# Side-chain swaps in a minibinder against a BON domain

The binder covers an exposed strand edge, the helix beside it and a neighboring stretch of sheet and loops on a BON domain-containing protein from Paraburkholderia. It is a 67-residue minibinder that pairs its first strand with that edge and rests its helices alongside.

Target sequence: MTASSAKTIKAYNRKLRRDVLQALAKSHQLDSQQTISVRVSGGAVTLTGWVSSADQVDKAGAIAQSVPGVKSVNNKIGVSIPR

Starting binder: SLPVEVDVLFIAPDGSIGVATVRARSDDPLEINLAMIEEFRRRGFTRLAEDGREFLRVERERRRRQQ

Here is the predicted structure of the unmutated complex.
Amino acid sequence: MTASSAKTIKAYNRKLRRDVLQALAKSHQLDSQQTISVRVSGGAVTLTGWVSSADQVDKAGAIAQSVPGVKSVNNKIGVSIPR
Amino acid sequence: SLPVEVDVLFIAPDGSIGVATVRARSDDPLEINLAMIEEFRRRGFTRLAEDGREFLRVERERRRRQQ
């Protein structure tokens, strides 16, 4: 691995991370008071955070999977039950 | 256990969308969630931070009961 190759890979990861974030933001499928974090490595997307229901977990994962360039989604989002 | 940067989408009670980049101590979901909670506290998003703390408290109790 050269330093130039590592820089290109980081640029792809950053673009893919931003693309996933935009897809989530624009989907209109997510309710208010949701928190989702996105991390990308080599086309693998990892989602964490907390959302209001299992339905929201599933929707977030499906949206991320729909983004061009995403090879896999590791959905680690938890459900936060309001008190 | 290398530090990681994650992008966070959050949706406020009024439906407005916020984005932040947060640095966590590692890629462990607990560490990422803790970093997000602290960032919400820094920004004054008290409700989002409180929801995060409650989620972690409940999740820790769930794991303890499964052991």

Every structure here is computed, and every verdict on binding is a prediction from a modeled interface, with nothing measured. Each mutant carries swaps in the binder and is compared with the incumbent, the best design so far.

## Arginine in place of Met36

True or false: relative to the incumbent, this swap would favor binding?

Prediction: False; it would disfavor binding. Met36, in the binder's first helix, lies against target Ser37 and Trp50. Arginine keeps the tryptophan contact and hydrogen-bonds to target Ser37 and Thr48, but the binder's first strand loses some packing, which may outweigh the new bonds.

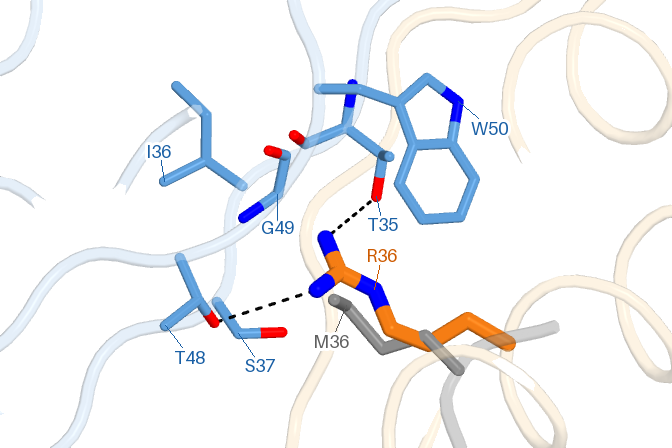
Arginine (orange) in place of Met36 (gray), with target residues including Ser37, Thr48 and Trp50 in blue. In every panel, a dashed line is a polar contact in that particular model; some don't hold up in repeat predictions, and the text doesn't count them.

## Lysine in place of Arg57

Is this mutant worth synthesizing for tighter binding?

Prediction: Probably not; binding looks about the same. Neither side chain makes lasting contact with the target from this second-helix position, and the positive charge is conserved.

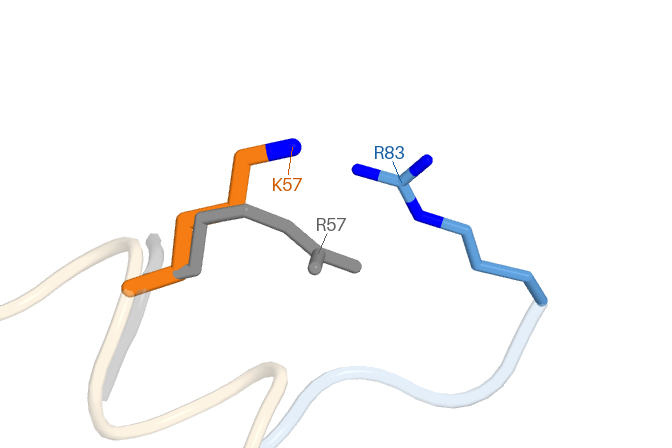
Lysine in place of Arg57, with target Arg83.

## Glutamate in place of Gly52

Is this swap likely to make the binder stickier?

Prediction: No, likely far less sticky. Gly52, in the binder's second helix, grazes target Trp50. The mutant cannot be placed reliably on the target, perhaps because this spot has no room for a long, charged side chain.

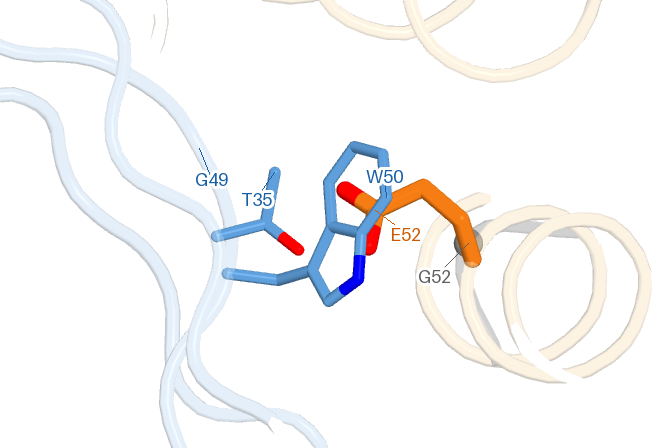
Glutamate in place of Gly52, overlaid on the incumbent's pose, with target Thr35, Gly49 and Trp50.

## Glutamate in place of Ile32, glycine in place of Asp51

True or false: these swaps would favor binding?

Prediction: False; binding would be essentially unaffected. First-helix position 32 trades packing against target Thr48 for a salt bridge to target Arg39. Second-helix position 51, formerly in light contact, gains a backbone hydrogen bond to target Ser80. Gains and losses may cancel.

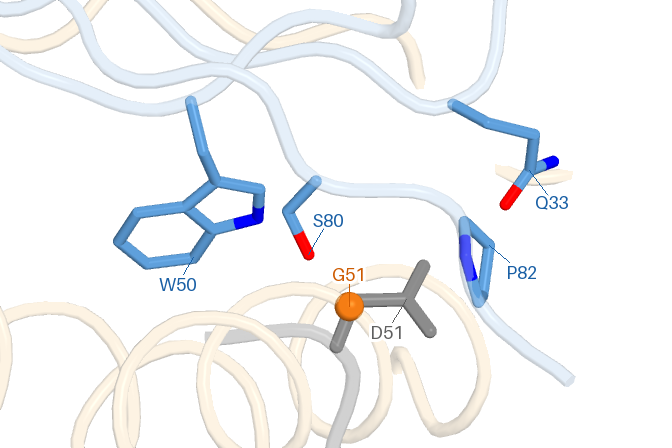
Glycine in place of Asp51, with target Gln33, Trp50 and Ser80.

## Leucine in place of Ile32, tryptophan in place of Arg57

Is this mutant worth making if tighter binding is the goal?

Prediction: No, it probably binds far worse. In the incumbent, Ile32 meets target Thr48 and Arg57 has no regular target partner. The mutant has no dependable bound arrangement, so contacts cannot show which swap is responsible.

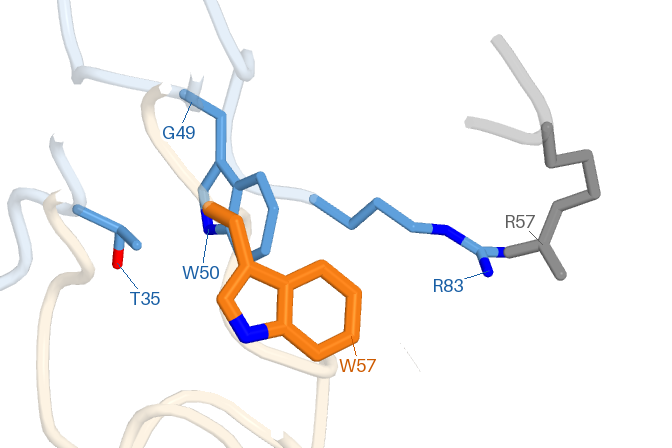
Tryptophan in place of Arg57, overlaid on the incumbent's pose, with target Trp50 and Arg83.

## Tryptophan in place of Val8, valine in place of Glu54

Are these swaps likely to make the binder stickier?

Prediction: No, likely much less sticky. Binder Val8 rests against target Ser37, and binder Glu54 forms a salt bridge with target Arg83. The mutant's placement is uncertain; crowding on the first strand, lost charge pairing on the second helix, or both could be the cause.

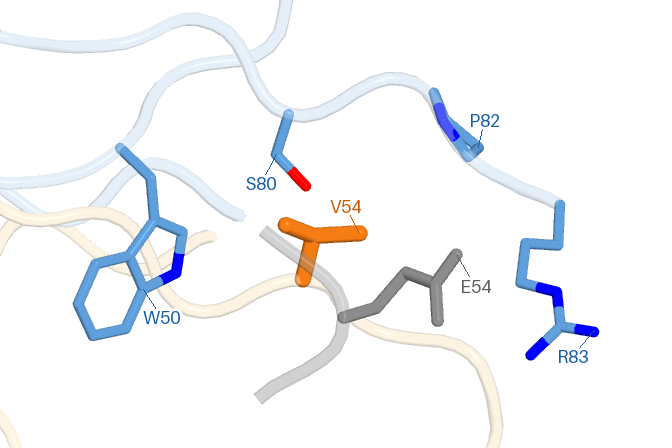
Valine in place of Glu54, overlaid on the incumbent's pose, with target Ser80 and Arg83.

## Tyrosine in place of Asp27, tryptophan in place of Asn33

True or false: this pair would improve on the incumbent's binding?

Prediction: False; it would weaken binding. The loop tyrosine leans on target Arg39, which aspartate only skimmed. The first-helix tryptophan preserves asparagine's contacts with target Gly49 and Trp50. However, binder Val4 and Val6 lose target Arg39, suggesting that added bulk disturbs existing packing.

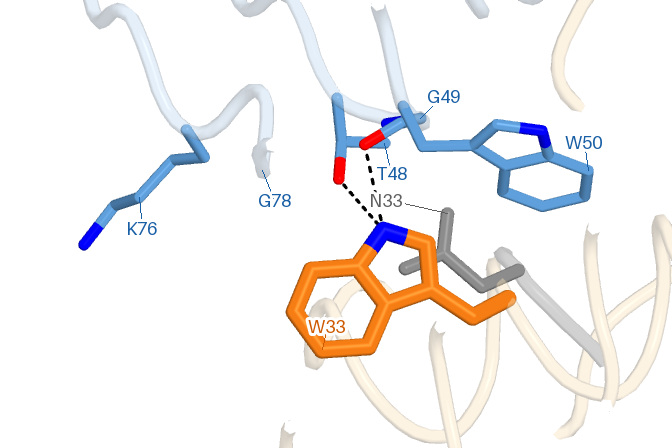
Tryptophan in place of Asn33, with target Thr48, Gly49 and Trp50.

## Phenylalanine in place of Leu9

Is this mutant worth synthesizing for a tighter hold?

Prediction: Probably not; binding looks unchanged. The ring keeps leucine's contacts with target Leu24 and Ala25 and adds packing against target Gln34 and Ile36. Its first-strand neighbors Val8 and Ile11 lose contacts, possibly offsetting the gain.

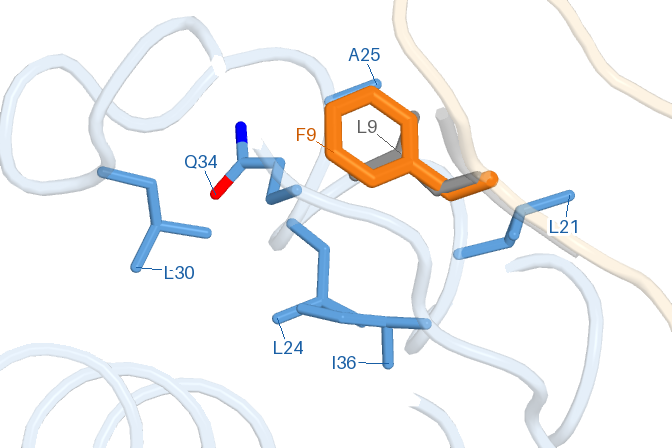
Phenylalanine in place of Leu9, with target Leu24, Ala25, Gln34 and Ile36.

## Threonine in place of Ile32, tryptophan in place of Leu48

Is this pair likely to make a stickier binder?

Prediction: No, likely little changed. Threonine hydrogen-bonds to target Thr48 where isoleucine packed, plausibly an even trade. In the binder's second helix, tryptophan only brushes target Trp50, much as leucine does.

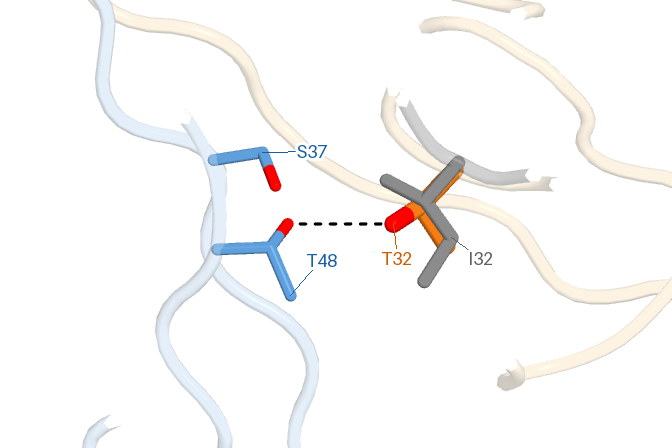
Threonine in place of Ile32, with target Ser37 and Thr48.

## Tyrosine in place of Leu9

True or false: this swap would favor binding?

Prediction: False; binding would stay about level. Tyrosine keeps the backbone bond to target Ile36 and gains packing there and on target Gln34, but loses target Leu24. Binder Ile11 also sheds contacts, so a larger ring again seems to gain at a neighbor's expense.

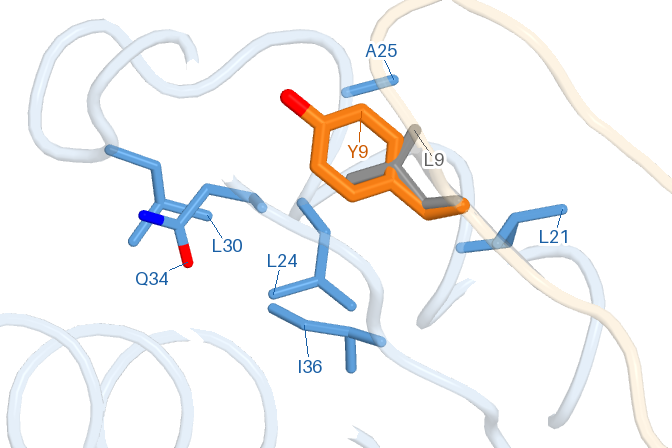
Tyrosine in place of Leu9, with target Leu24, Ala25, Gln34 and Ile36.

## Isoleucine in place of Val6, lysine in place of Gly52

Does this mutant merit synthesis as a tighter binder?

Prediction: No, it probably binds much worse. First-strand Val6 normally contacts target Ser37 and Arg39, but no trustworthy complex emerges for the mutant. The glutamate result at binder position 52 casts suspicion on lysine, although isoleucine is not tested alone.

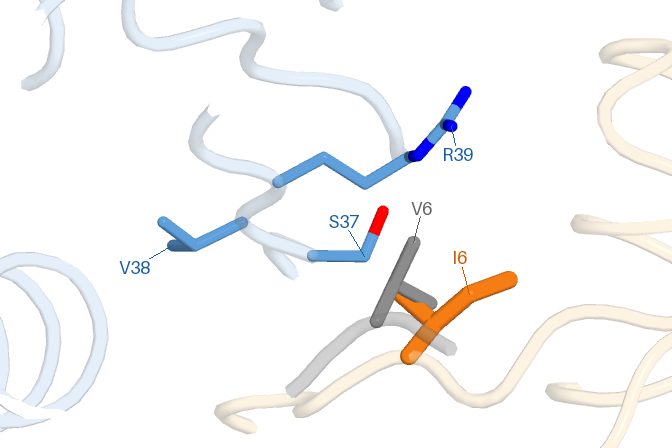
Isoleucine in place of Val6, with target Ser37, Val38 and Arg39.

## Aspartate in place of Val6, asparagine in place of Pro13

Should these swaps make the binder stickier?

Prediction: No, likely less sticky. Aspartate replaces valine's packing with a salt bridge to target Arg39, while the loop asparagine largely gives up proline's contact with target Gln33. Binder Ile11 loses its backbone bond to that glutamine, suggesting that the strand pairing frays.

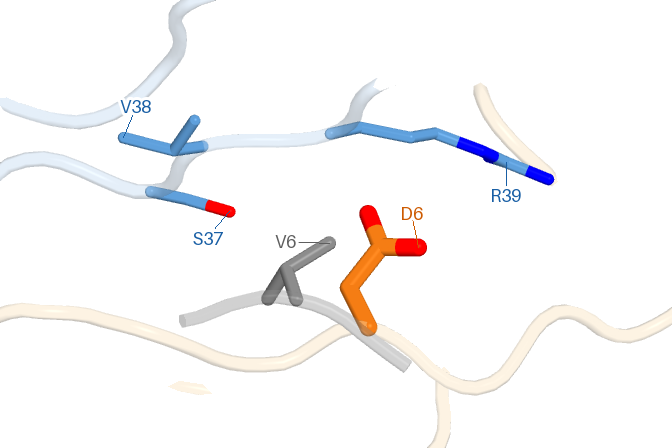
Aspartate in place of Val6, with target Ser37, Val38 and Arg39.

## Aspartate in place of Val4, alanine in place of Val8

True or false: together these swaps would favor binding?

Prediction: True, and this mutant becomes the incumbent. The loop aspartate touches target Arg39 more lightly than valine did, and alanine still meets target Ser37. Binder Glu5 gains a salt bridge to target Arg17, while binder Leu9 and Phe10 engage target Thr35. The strand may sit better, though this mutant alone cannot credit either swap.

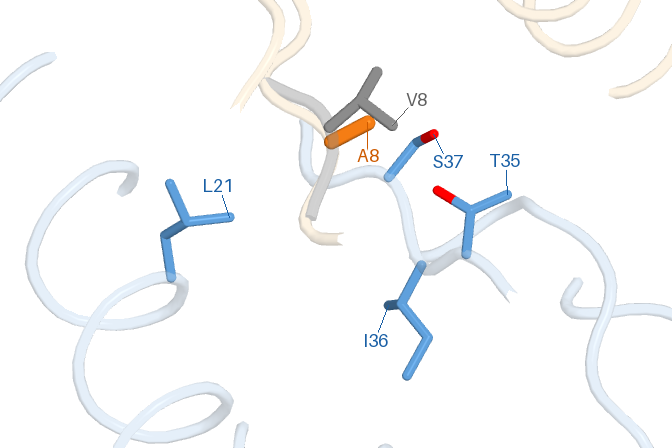
Alanine in place of Val8, with target Thr35, Ile36 and Ser37.

## Glutamate in place of Pro3, asparagine in place of Phe40

Is this mutant worth synthesizing for stronger binding?

Prediction: Probably not; binding looks similar. Binder loop position 3 bonds to target Arg39 through its backbone with either residue. First-helix position 40 exchanges packing on target Thr35 and Trp50 for a hydrogen bond to that threonine, which may compensate.

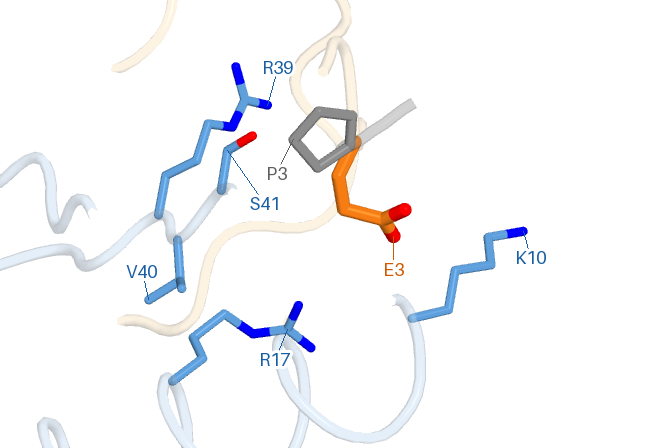
Glutamate in place of Pro3, with target Lys10, Arg17 and Arg39.

## Valine in place of Ala8

Is this swap likely to make the binder stickier?

Prediction: Yes, likely stickier; this becomes the incumbent, retaining Asp4. Valine only grazes target Ser37, where alanine packed, so its own contacts do not explain the gain. Adjustments elsewhere may: binder Asp4 gains a backbone hydrogen bond to target Arg39, and binder Ile11 and Met36 pick up packing on target Gln34 and Ser37, although other contacts lapse.

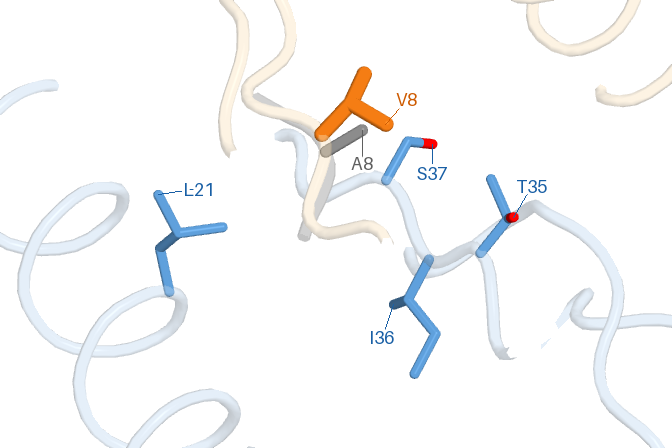
Valine in place of Ala8, with target Leu21, Thr35, Ile36 and Ser37.

## Glutamate in place of Pro29, tryptophan in place of Ile37

True or false: these swaps would strengthen binding?

Prediction: False; they would greatly weaken it. In the binder's first helix, Pro29 sits against target Thr48 and Lys76, and Ile37 against target Trp50. The mutant finds no convincing placement. An altered helix start or crowding at the tryptophan could explain this.

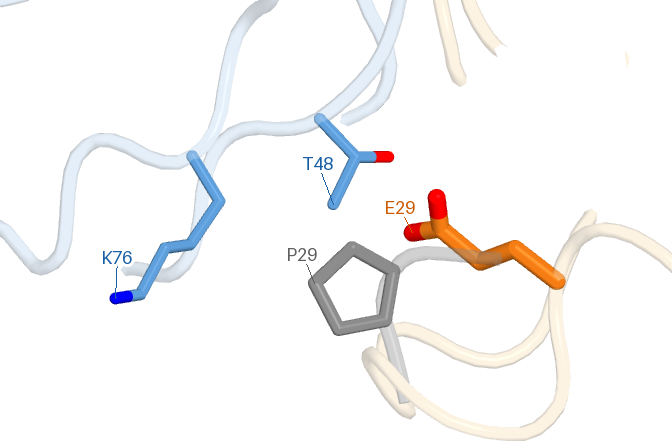
Glutamate in place of Pro29, overlaid on the incumbent's pose, with target Thr48 and Lys76.

## Tyrosine in place of Met36, tryptophan in place of Phe55

Is this mutant worth making for tighter binding?

Prediction: No, it probably binds far worse. Binder Met36 contacts target Ser37, while second-helix Phe55 nestles against target Trp50, Gly78, Val79 and Ser80. Both replacements make only glancing contact, suggesting that one or both are too bulky to settle in.

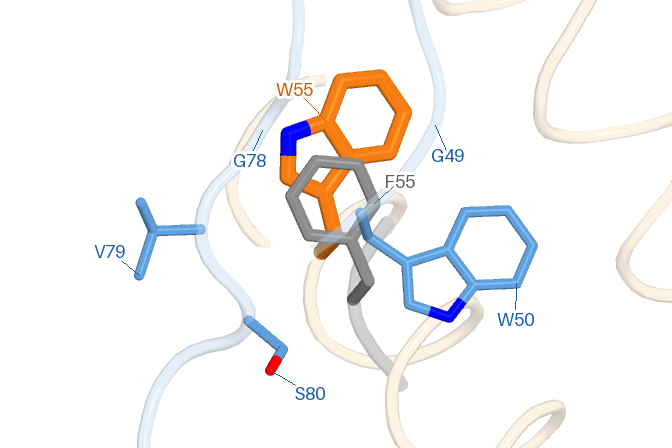
Tryptophan in place of Phe55, with target Trp50, Gly78, Val79 and Ser80.

## Leucine in place of Pro13, phenylalanine in place of Ile32

Are these swaps likely to yield a stickier binder?

Prediction: No, likely less sticky. Leucine keeps the contact with target Gln33 and adds a backbone hydrogen bond, while position 32 shifts from target Thr48 to Ser37. Binder Pro29 also loses target Thr48, and binder Asp4 and Ala24 lose backbone bonds to target Arg39, which may account for the decline.

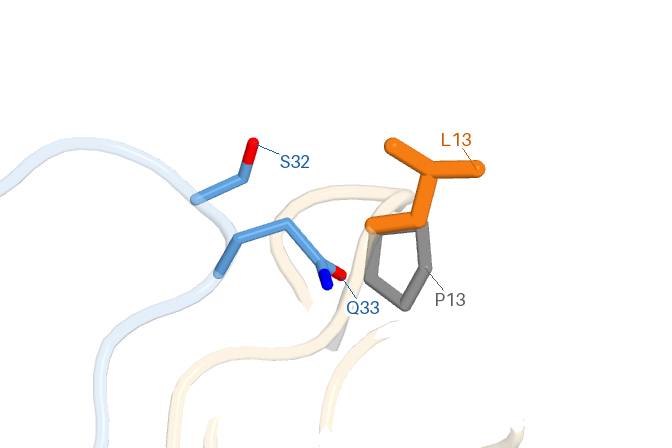
Leucine in place of Pro13, with target Ser32 and Gln33.

## What this target wants from a binder

The best design overall: SLPDEVDVLFIAPDGSIGVATVRARSDDPLEINLAMIEEFRRRGFTRLAEDGREFLRVERERRRRQQ

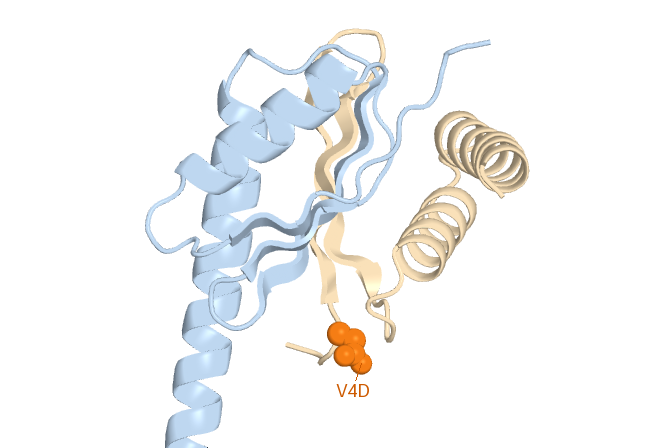
The final complex, with the target pale blue, the binder pale orange and aspartate in place of Val4 as orange spheres.

With valine restored at position 8, aspartate in place of Val4 is the only net swap, and predicted binding is far better than at the start. Its negative charge plausibly suits the surface around target Arg17 and Arg39. The effect may be indirect, since Asp4 bonds through its backbone while binder Glu5, Asp7 and Asp27 supply the salt bridges.

The predictions favor a binder strand paired with the target's edge through Asp7, Leu9 and Ile11, with acidic residues near its start, valines at 6 and 8, and leucine or a similarly scoring phenylalanine or tyrosine at 9. On the helices, they favor keeping nonpolar Met36 against target Ser37, Asn33 bonded to target Gly49, and hydrophobic Ile37 and Phe55 around target Trp50.

They disfavor long, charged side chains at binder positions 36 and 52. Bulkier aromatics at 8, 32, 33, 36, 37 and 55 also look risky, although that evidence comes from paired swaps. A new salt bridge or hydrogen bond is no assurance of better predicted binding when it costs existing packing or strand pairing.